Interviewer: The starting design is a 65-residue minibinder against a T9SS type A sorting domain-containing protein from an Aerophobetes bacterium.

Target: MRADLKVGLPAVAPALESLIVYPNPFKAAAGHSYITFEALTKEVTIRIFTLSGELVRKVELPFQYSWNWDLKNEQGEDVARGIYLYLVTNEAGEMRRGKIAVL

Starting binder: SLSPKDAKKFKEFYDRNPELAEEYGLSVEEANYFESGEMSKESEEKMIIFVYDNWDEFEEFLKEQ

In silico complex, binder last:
């Protein structure tokens, strides 16, 4: 494969090990509008939960390098300030977990 | 604002770790108003950051529940 010839940056990352989630903390007063999940692989599912384990948001991304979370739940409502947990999985069986502070 | 459930858990964590919380400028007086919902936005941010920065300790606290 001649990936460095015309592809430039990959359309998706080869693995979730490079996943980065930012800004964290998120602070609207600092001008932040989204939390970006970047360096996604193909066939990713992102789940965001409250600390009590309630699902806040779920998206399935077949072929996308990044995704912007607008801080809204499944009903389109702004989420409360606090700490949220995320789980990023793909069909290759990789998994990454983390936490986000929403100020 | 924090959810009532999170507010309760964060306050309980604070009560076990007041010396750590002091480093975040989070006074006993501020924390006493936390569950009542009277905590200012600034105080609420300090509490969230306190828990976030001390996540290993907070997870250990949750396992004791």
């Amino acid at each position: 494969m001649r990936a460095d010839l015309k592809v430039g940056l990959p359309a998706v990352a080869p693995a979730l090990e490079s996943l980065i989630v930012y800004p964290n903390p998120f602070k609207a007063a600092a001008g932040h509008s989204y939390i970006t999940f970047e360096a996604l692989t193909k066939e990713v599912t992102i789940r965001i939960f409250t600390l009590s384990g309630e699902l806040v948001r779920k998206v399935e991304l077949p072929f996308q390098y990044s995704w912007n979370w607008d801080l809204k739940n499944e009903q389109g409502e702004d989420v409360a300030r606090g700490i949220y947990l995320y789980l990023v999985t793909n069909e290759a069986g990789e998994m990454r977990r983390g936490k986000i502070a929403v100020l | 604002s924090l959810s009532p459930k999170d507010a309760k858990k964060f306050k309980e964590f604070y009560d076990r770790n007041p010396e750590l919380a002091e480093e975040y400028g989070l006074s006993v007086e501020e924390a006493n108003y936390f569950e009542s919902g009277e905590m200012s936005k600034e105080s609420e941010e300090k509490m969230i950051i306190f828990v976030y920065d001390n996540w290993d300790e907070f997870e250990e606290f949750l396992k004791e529940q």

How does it sit?

Designer: Mostly along its fourth helix. Binder I48, V51, Y52 and W55 gather around target I83, with Y52 also reaching target N24 and the strand from K99 to A101. Binder F10, W55 and F58 cover target L51, and binder I49 rests on target L103. At the charged end, binder K41, E44 and E45 meet target R81, and E45 also pairs with target K27. All structures and outcomes here come from a computer model, and none is measured.

Interviewer: Does S1D+P4E+E23K+Y52L strengthen predicted binding?

Designer: No, it comes out much weaker. Binder Y52 hydrogen-bonds to target N24 and lies against I83 and the K99 to A101 stretch, whereas leucine reaches only K99. Binder position 1 still just grazes the target, and 4 and 23 make no lasting contact. I suspect the lost tyrosine, though four simultaneous mutations can't establish that.

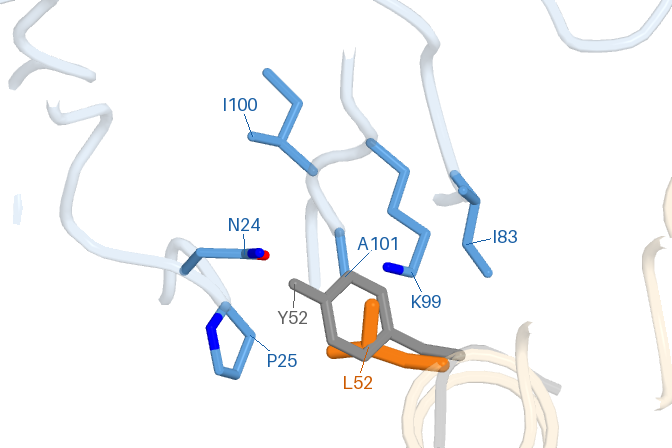
Y52L, with the old side chain gray, the new one orange, and target N24, P25, I83, K99, I100 and A101 blue. Each close-up shows one of several predicted models, with close polar atoms joined by dashes; the text follows the consensus of the predictions, so the two can differ.

Interviewer: Does W55F make the modelled binder stickier?

Designer: Yes, it is predicted to be stickier, and it becomes the current lead. Both rings, on the fourth helix, touch target L51, I83, L85 and K99, so the contacts don't explain the gain. Perhaps the smaller, wholly nonpolar ring fits this greasy patch more comfortably.

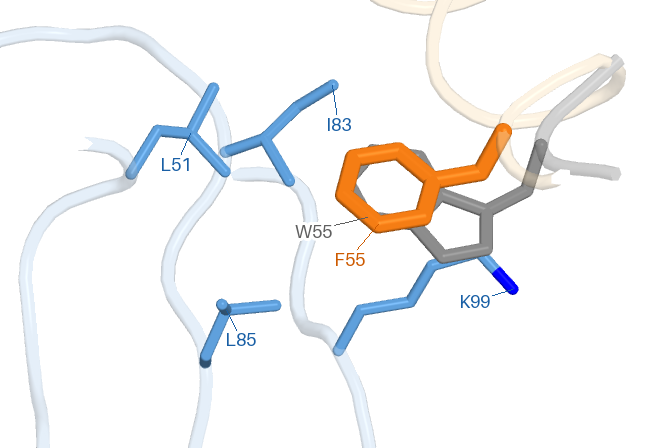
W55F with target L51, I83, L85 and K99.

Interviewer: Can I order I49L+V51R+F55M without worrying about losing binding?

Designer: No, predicted binding drops sharply. Binder L49 keeps target L103, and R51 keeps target I83 but brings a charge to a hydrophobic surface. Binder M55 gains a backbone hydrogen bond to target K99 and loses L85. New contacts from the first helix don't compensate. The added charge or the missing ring could be responsible.

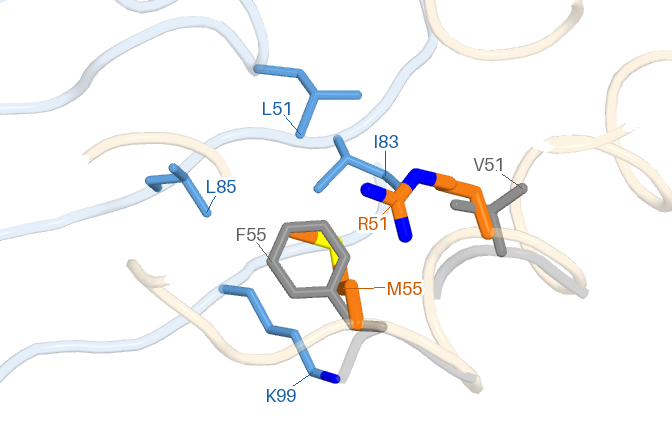
F55M and V51R with target L51, I83, L85 and K99.

Interviewer: How would F10M+L20K+F55W change the interaction?

Designer: The model says it would weaken it greatly. On the first helix, methionine at 10 keeps target I83 but gives up L51. Binder position 20 has no regular contact either way, though lysine might unsettle the fold. Tryptophan at 55 keeps the same partners, but it has already fared worse than phenylalanine and probably contributes.

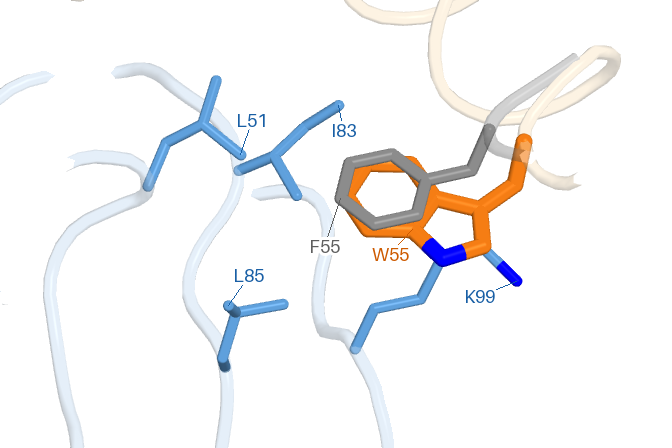
F55W with target L51, I83, L85 and K99.

Interviewer: Is D6Q+K41I+E44D+E45Q a predicted upgrade over the current lead?

Designer: No, it's a large downgrade in the model. Binder Q45 loses the salt bridges to target K27 and R81, the shorter D44 hardly reaches R81, and I41 lacks the earlier backbone hydrogen bond to it. Binder Q6 gains contacts with target L51, G82 and I83, but these apparently can't replace the charge pairing.

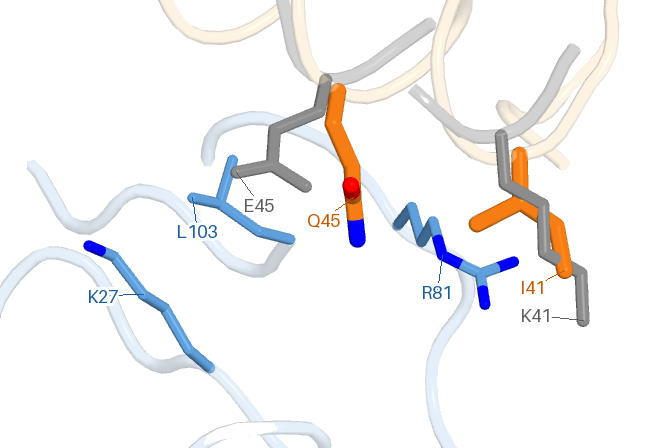
E45Q and K41I with target K27, R81 and L103.

Interviewer: Is predicted binding impaired by K41D?

Designer: No, it's preserved in the model, and the current lead stays. Binder position 41 trades its packing and backbone hydrogen bond with target R81 for a salt bridge. Acid facing arginine is sensible chemistry, but the exchange seems to be about even.

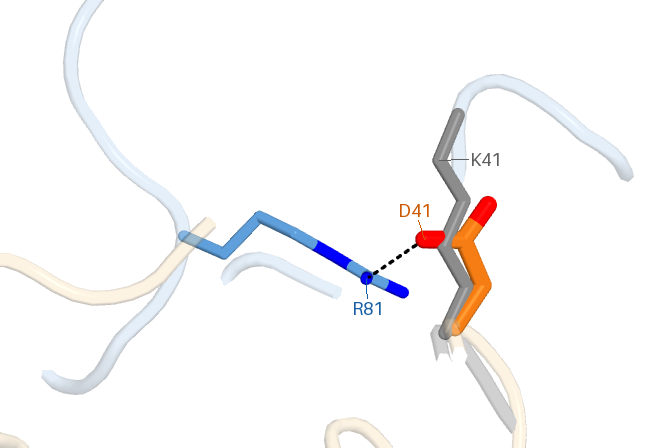
K41D with target R81.

Interviewer: Does Y52L alone strengthen predicted binding?

Designer: No, it comes out far weaker. Leucine still touches target I83, K99 and A101, but loses I100 and all contact with N24, including the hydrogen bond. This step isolates the tyrosine, and suggests that its broad ring and polar tip do something a plain hydrophobic group can't.

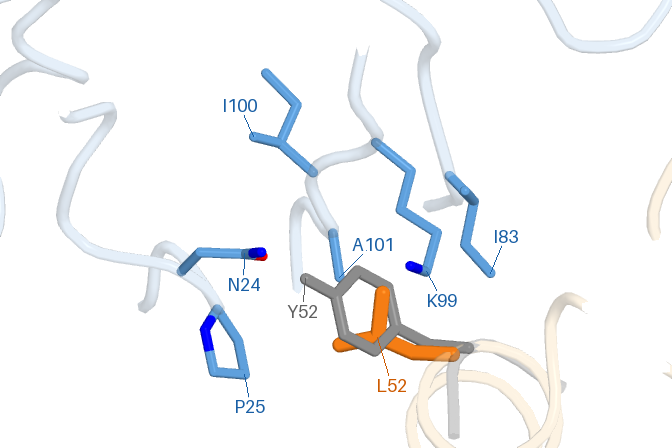
Y52L with target N24, P25, I83, K99, I100 and A101.

Interviewer: Does L2E make the modelled binder stickier?

Designer: No, it is predicted to be much less sticky. Binder L2, in the opening loop, only brushes target R81 and G82. Glutamate ends up near target E54, where repulsion is plausible, and binder K41 loses its hydrogen bond to R81. Even a residue with little contact can be costly to change.

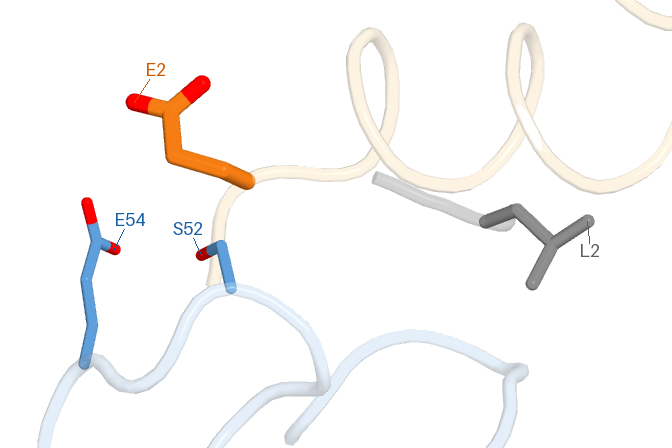
L2E near target S52 and E54, with the old binder laid onto the new pose.

Interviewer: Could I order V51M+Y52G+F55A and expect to keep binding?

Designer: No, binding likely falls a long way. The model can't place this variant reliably, so I have no new contacts to describe. The mutations remove both rings covering target I83 and K99 and alter the neighboring valine. Glycine may also destabilize the binder's fourth helix.

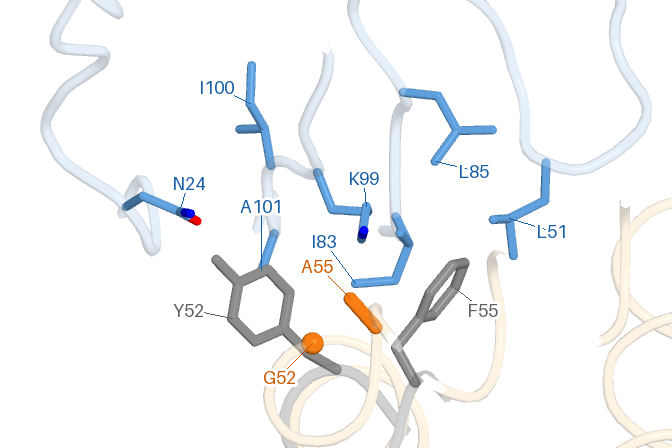
Y52G and F55A with target N24, L51, I83, L85, K99, I100 and A101.

Interviewer: How would F10V+I49E+F55P change the interaction?

Designer: It is expected to weaken it severely, again with no trustworthy bound arrangement. Two binder rings that cover target L51 and I83 disappear, an acid replaces the isoleucine against target L103, and proline enters the main binding helix. Any of these could do harm.

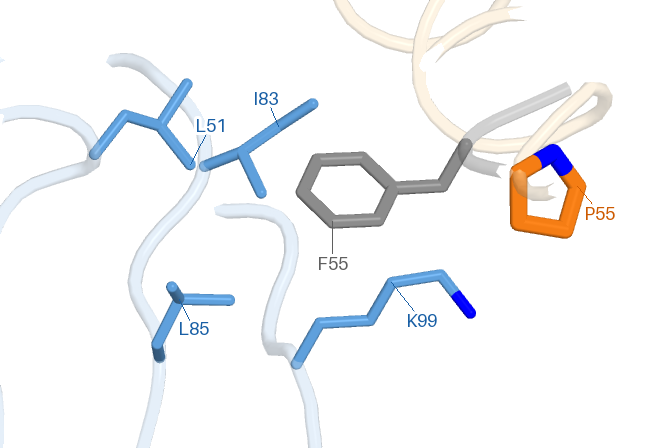
F55P with target L51, I83, L85 and K99, the variant laid onto the earlier design's pose.

Interviewer: Is K41R+E44D+F55Y a predicted upgrade?

Designer: No, the model makes it a downgrade. Binder R41 hydrogen-bonds to the backbone of target L103 but puts positive charge beside target R81. Binder D44 keeps its salt bridge to R81 this time. Tyrosine at 55 loses target L85, perhaps because its hydroxyl suits that nonpolar spot poorly. Their separate effects are unknown.

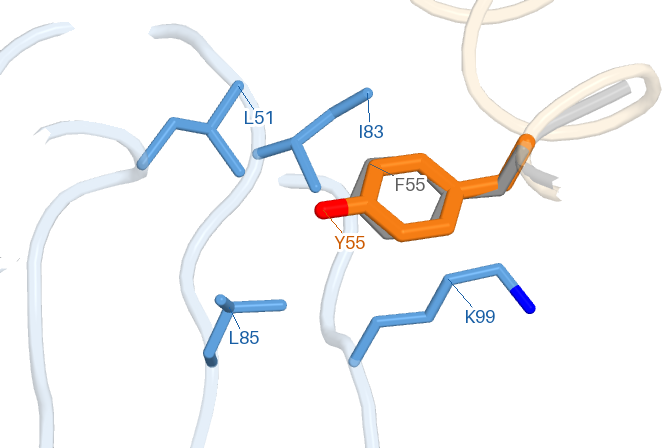
F55Y with target L51, I83, L85 and K99.

Interviewer: Is predicted binding impaired by Y52R?

Designer: Yes, badly impaired in the model. Arginine hydrogen-bonds to target N24, including its backbone, and touches I83, K99 and A101, but no longer packs against N24 or I100. Since leucine also does poorly here, I infer that neither hydrogen bonding nor greasiness is sufficient without the ring's shape.

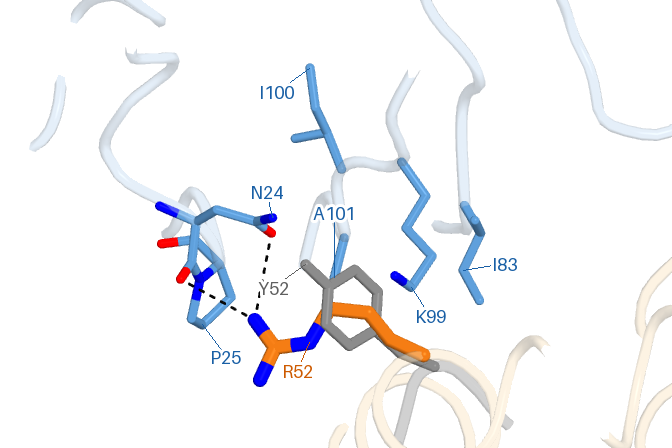
Y52R with target N24, P25, I83, K99, I100 and A101.

Interviewer: Does L2I+F34L+I49M strengthen predicted binding?

Designer: Yes, it comes out stronger, and all three mutations enter the current lead. The longer methionine at 49 keeps target L103 and reaches P25. Binder I2 only skims target R81, and position 34, on the third helix, stays out of the interface. Binder S1 gains a backbone hydrogen bond with target R81, and binder K5 pairs with target E54, while binder E44 and Y52 lose a little packing. No single mutation can take the credit.

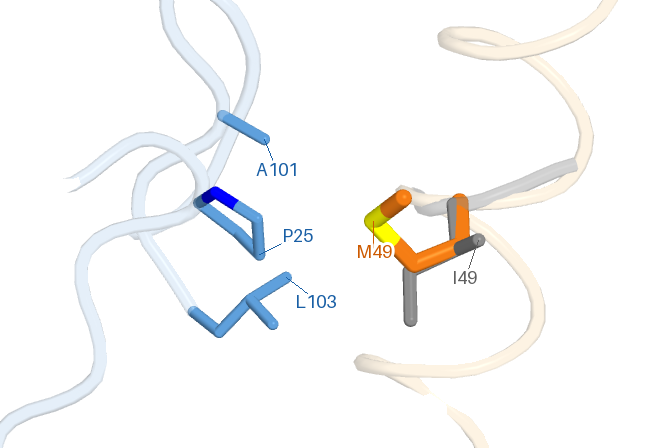
I49M with target P25, A101 and L103.

Interviewer: Does I2L+F10M+Y52H+F55W make the modelled binder stickier?

Designer: No, it is predicted to be far less sticky. Histidine at 52 keeps the hydrogen bond to target N24, but its smaller ring misses I83 and I100. Binder M10 again lets go of target L51, and W55 restores the less favored ring. Binder L2 makes only glancing contact, and the links from binder S1 to target R81 and binder E45 to target K27 disappear. Several losses probably add up.

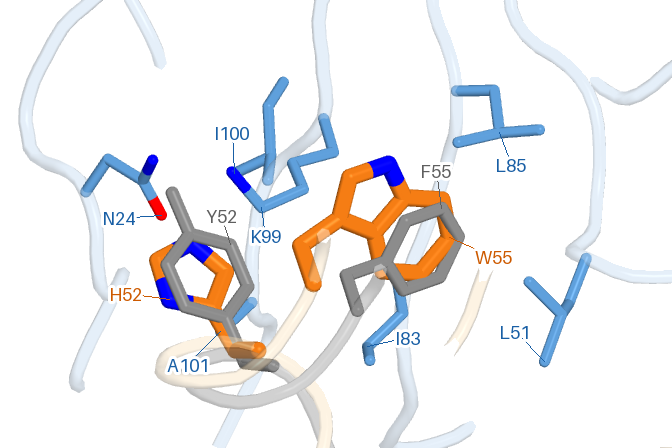
Y52H and F55W with target N24, L51, I83, L85, K99, I100 and A101.

Interviewer: Can I order K41E without worrying about losing binding?

Designer: Yes, predicted binding holds steady, though the current lead stays as it is. Glutamate keeps the packing against target R81 and swaps the backbone hydrogen bond for a salt bridge, while binder I2 settles against R81 too. As with aspartate, the new charge pair brings no clear gain.

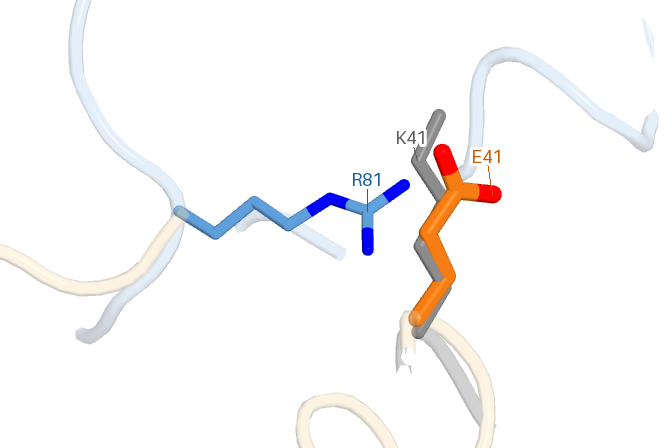
K41E with target R81.

Interviewer: How would P18I change the interaction?

Designer: It likely wouldn't change the predicted strength, and the current lead stands. Binder position 18 is on the second helix, away from the target with either residue. The salt bridge from binder E45 to target K27 disappears at no evident cost, so that pair seems dispensable on its own.

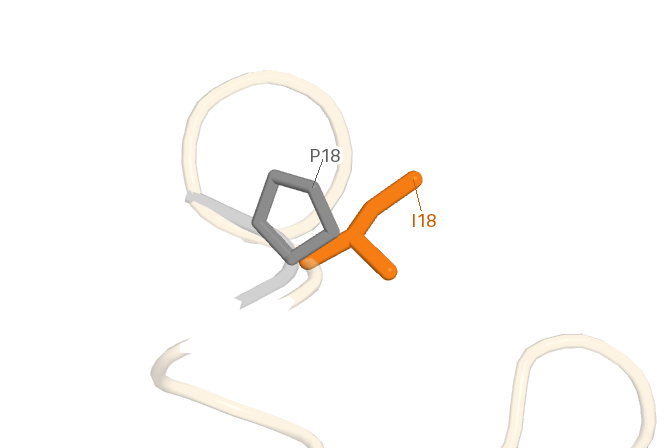
P18I, with no target residue close enough to be drawn.

Interviewer: Is P18I+Y33L+K41E+S43G a predicted upgrade?

Designer: Yes, it's an upgrade in the model and becomes the current lead. Binder E41 forms its salt bridge with target R81, and binder I2 packs there as well. Binder positions 18, 33 and 43 have no persistent target contact. P18I and K41E are each neutral alone, so the gain may come from Y33L, S43G or the combination. The contacts don't settle it.

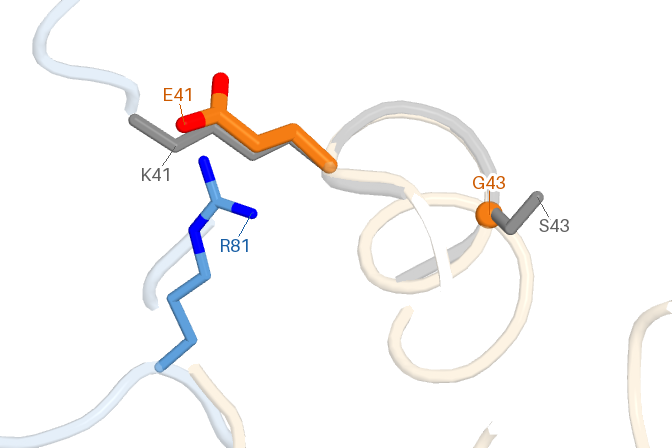
K41E and S43G with target R81.

Interviewer: Is predicted binding impaired by F55V?

Designer: Yes, the model has it impaired. Valine touches only target K99, losing L51, I83 and L85, so it seems too short to span the patch. Binder I2 and E41 also release target R81. New contacts from binder E45, I48 and Y52 don't make up the difference.

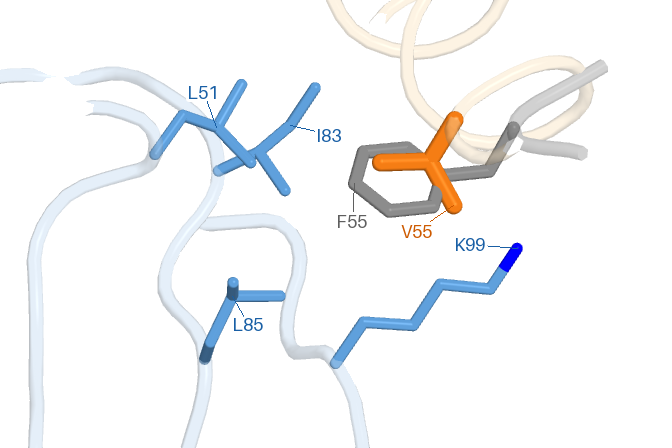
F55V with target L51, I83, L85 and K99.

Interviewer: Does D6F+E41K+E45N strengthen predicted binding?

Designer: No, it comes out weaker. Binder F6 packs against target L51 and S52, where aspartate made only faint contact. But binder K41 and N45 give up salt bridges to target R81 and K27, respectively, and hydrogen-bond to R81 instead. Binder S1, I2 and K5 also lose their holds. The combined loss of polar links may outweigh the new ring.

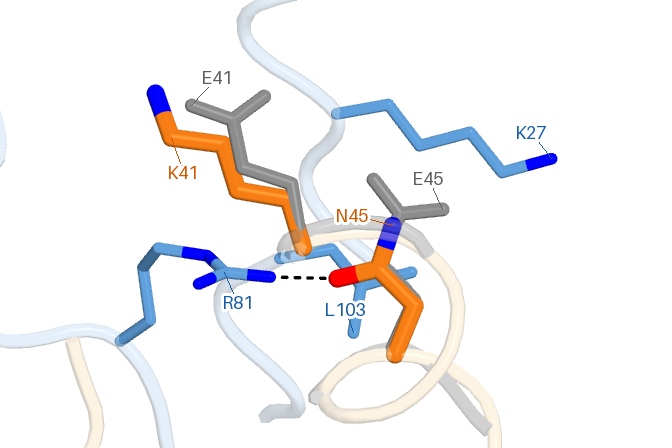
E45N and E41K with target K27, R81 and L103.

Interviewer: Which design is best overall?

Designer: The one carrying L2I+P18I+Y33L+F34L+K41E+S43G+I49M+W55F. It is predicted to bind far better than the start, with a confidently modelled interface.

Final binder: SISPKDAKKFKEFYDRNIELAEEYGLSVEEANLLESGEMSEEGEEKMIMFVYDNFDEFEEFLKEQ

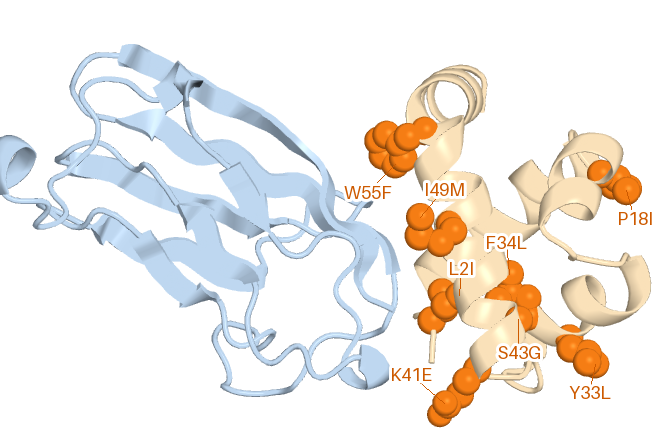
The final complex, with the target pale blue, the binder pale orange, and side chains that differ from the start as orange spheres.

Interviewer: What does this target want from a binder?

Designer: The predictions favor two particular rings on the fourth helix. Binder position 52 wants tyrosine, which covers target I83 and K99 to A101 while hydrogen-bonding to N24. Position 55 wants phenylalanine across target L51, I83, L85 and K99, where it beats both tryptophan and valine in direct comparisons.

Around these, the best design keeps nonpolar side chains: binder F10 and F58 on target L51, binder V51 on target I83, and binder I48 and M49 on target L103. At the rim, the predictions favor keeping acids at binder 44 and 45 near target R81 and K27, while 41 accepts lysine or an acid. Support for these positions comes mostly from combined mutations, so it is less certain.

They argue against replacing Y52, shrinking F55, putting an acid at binder position 2 near target E54, or stripping several salt bridges at once. Charges on the hydrophobic face, and proline or glycine at the two ring positions, appear only in combinations with much weaker predicted binding, so I would avoid those too.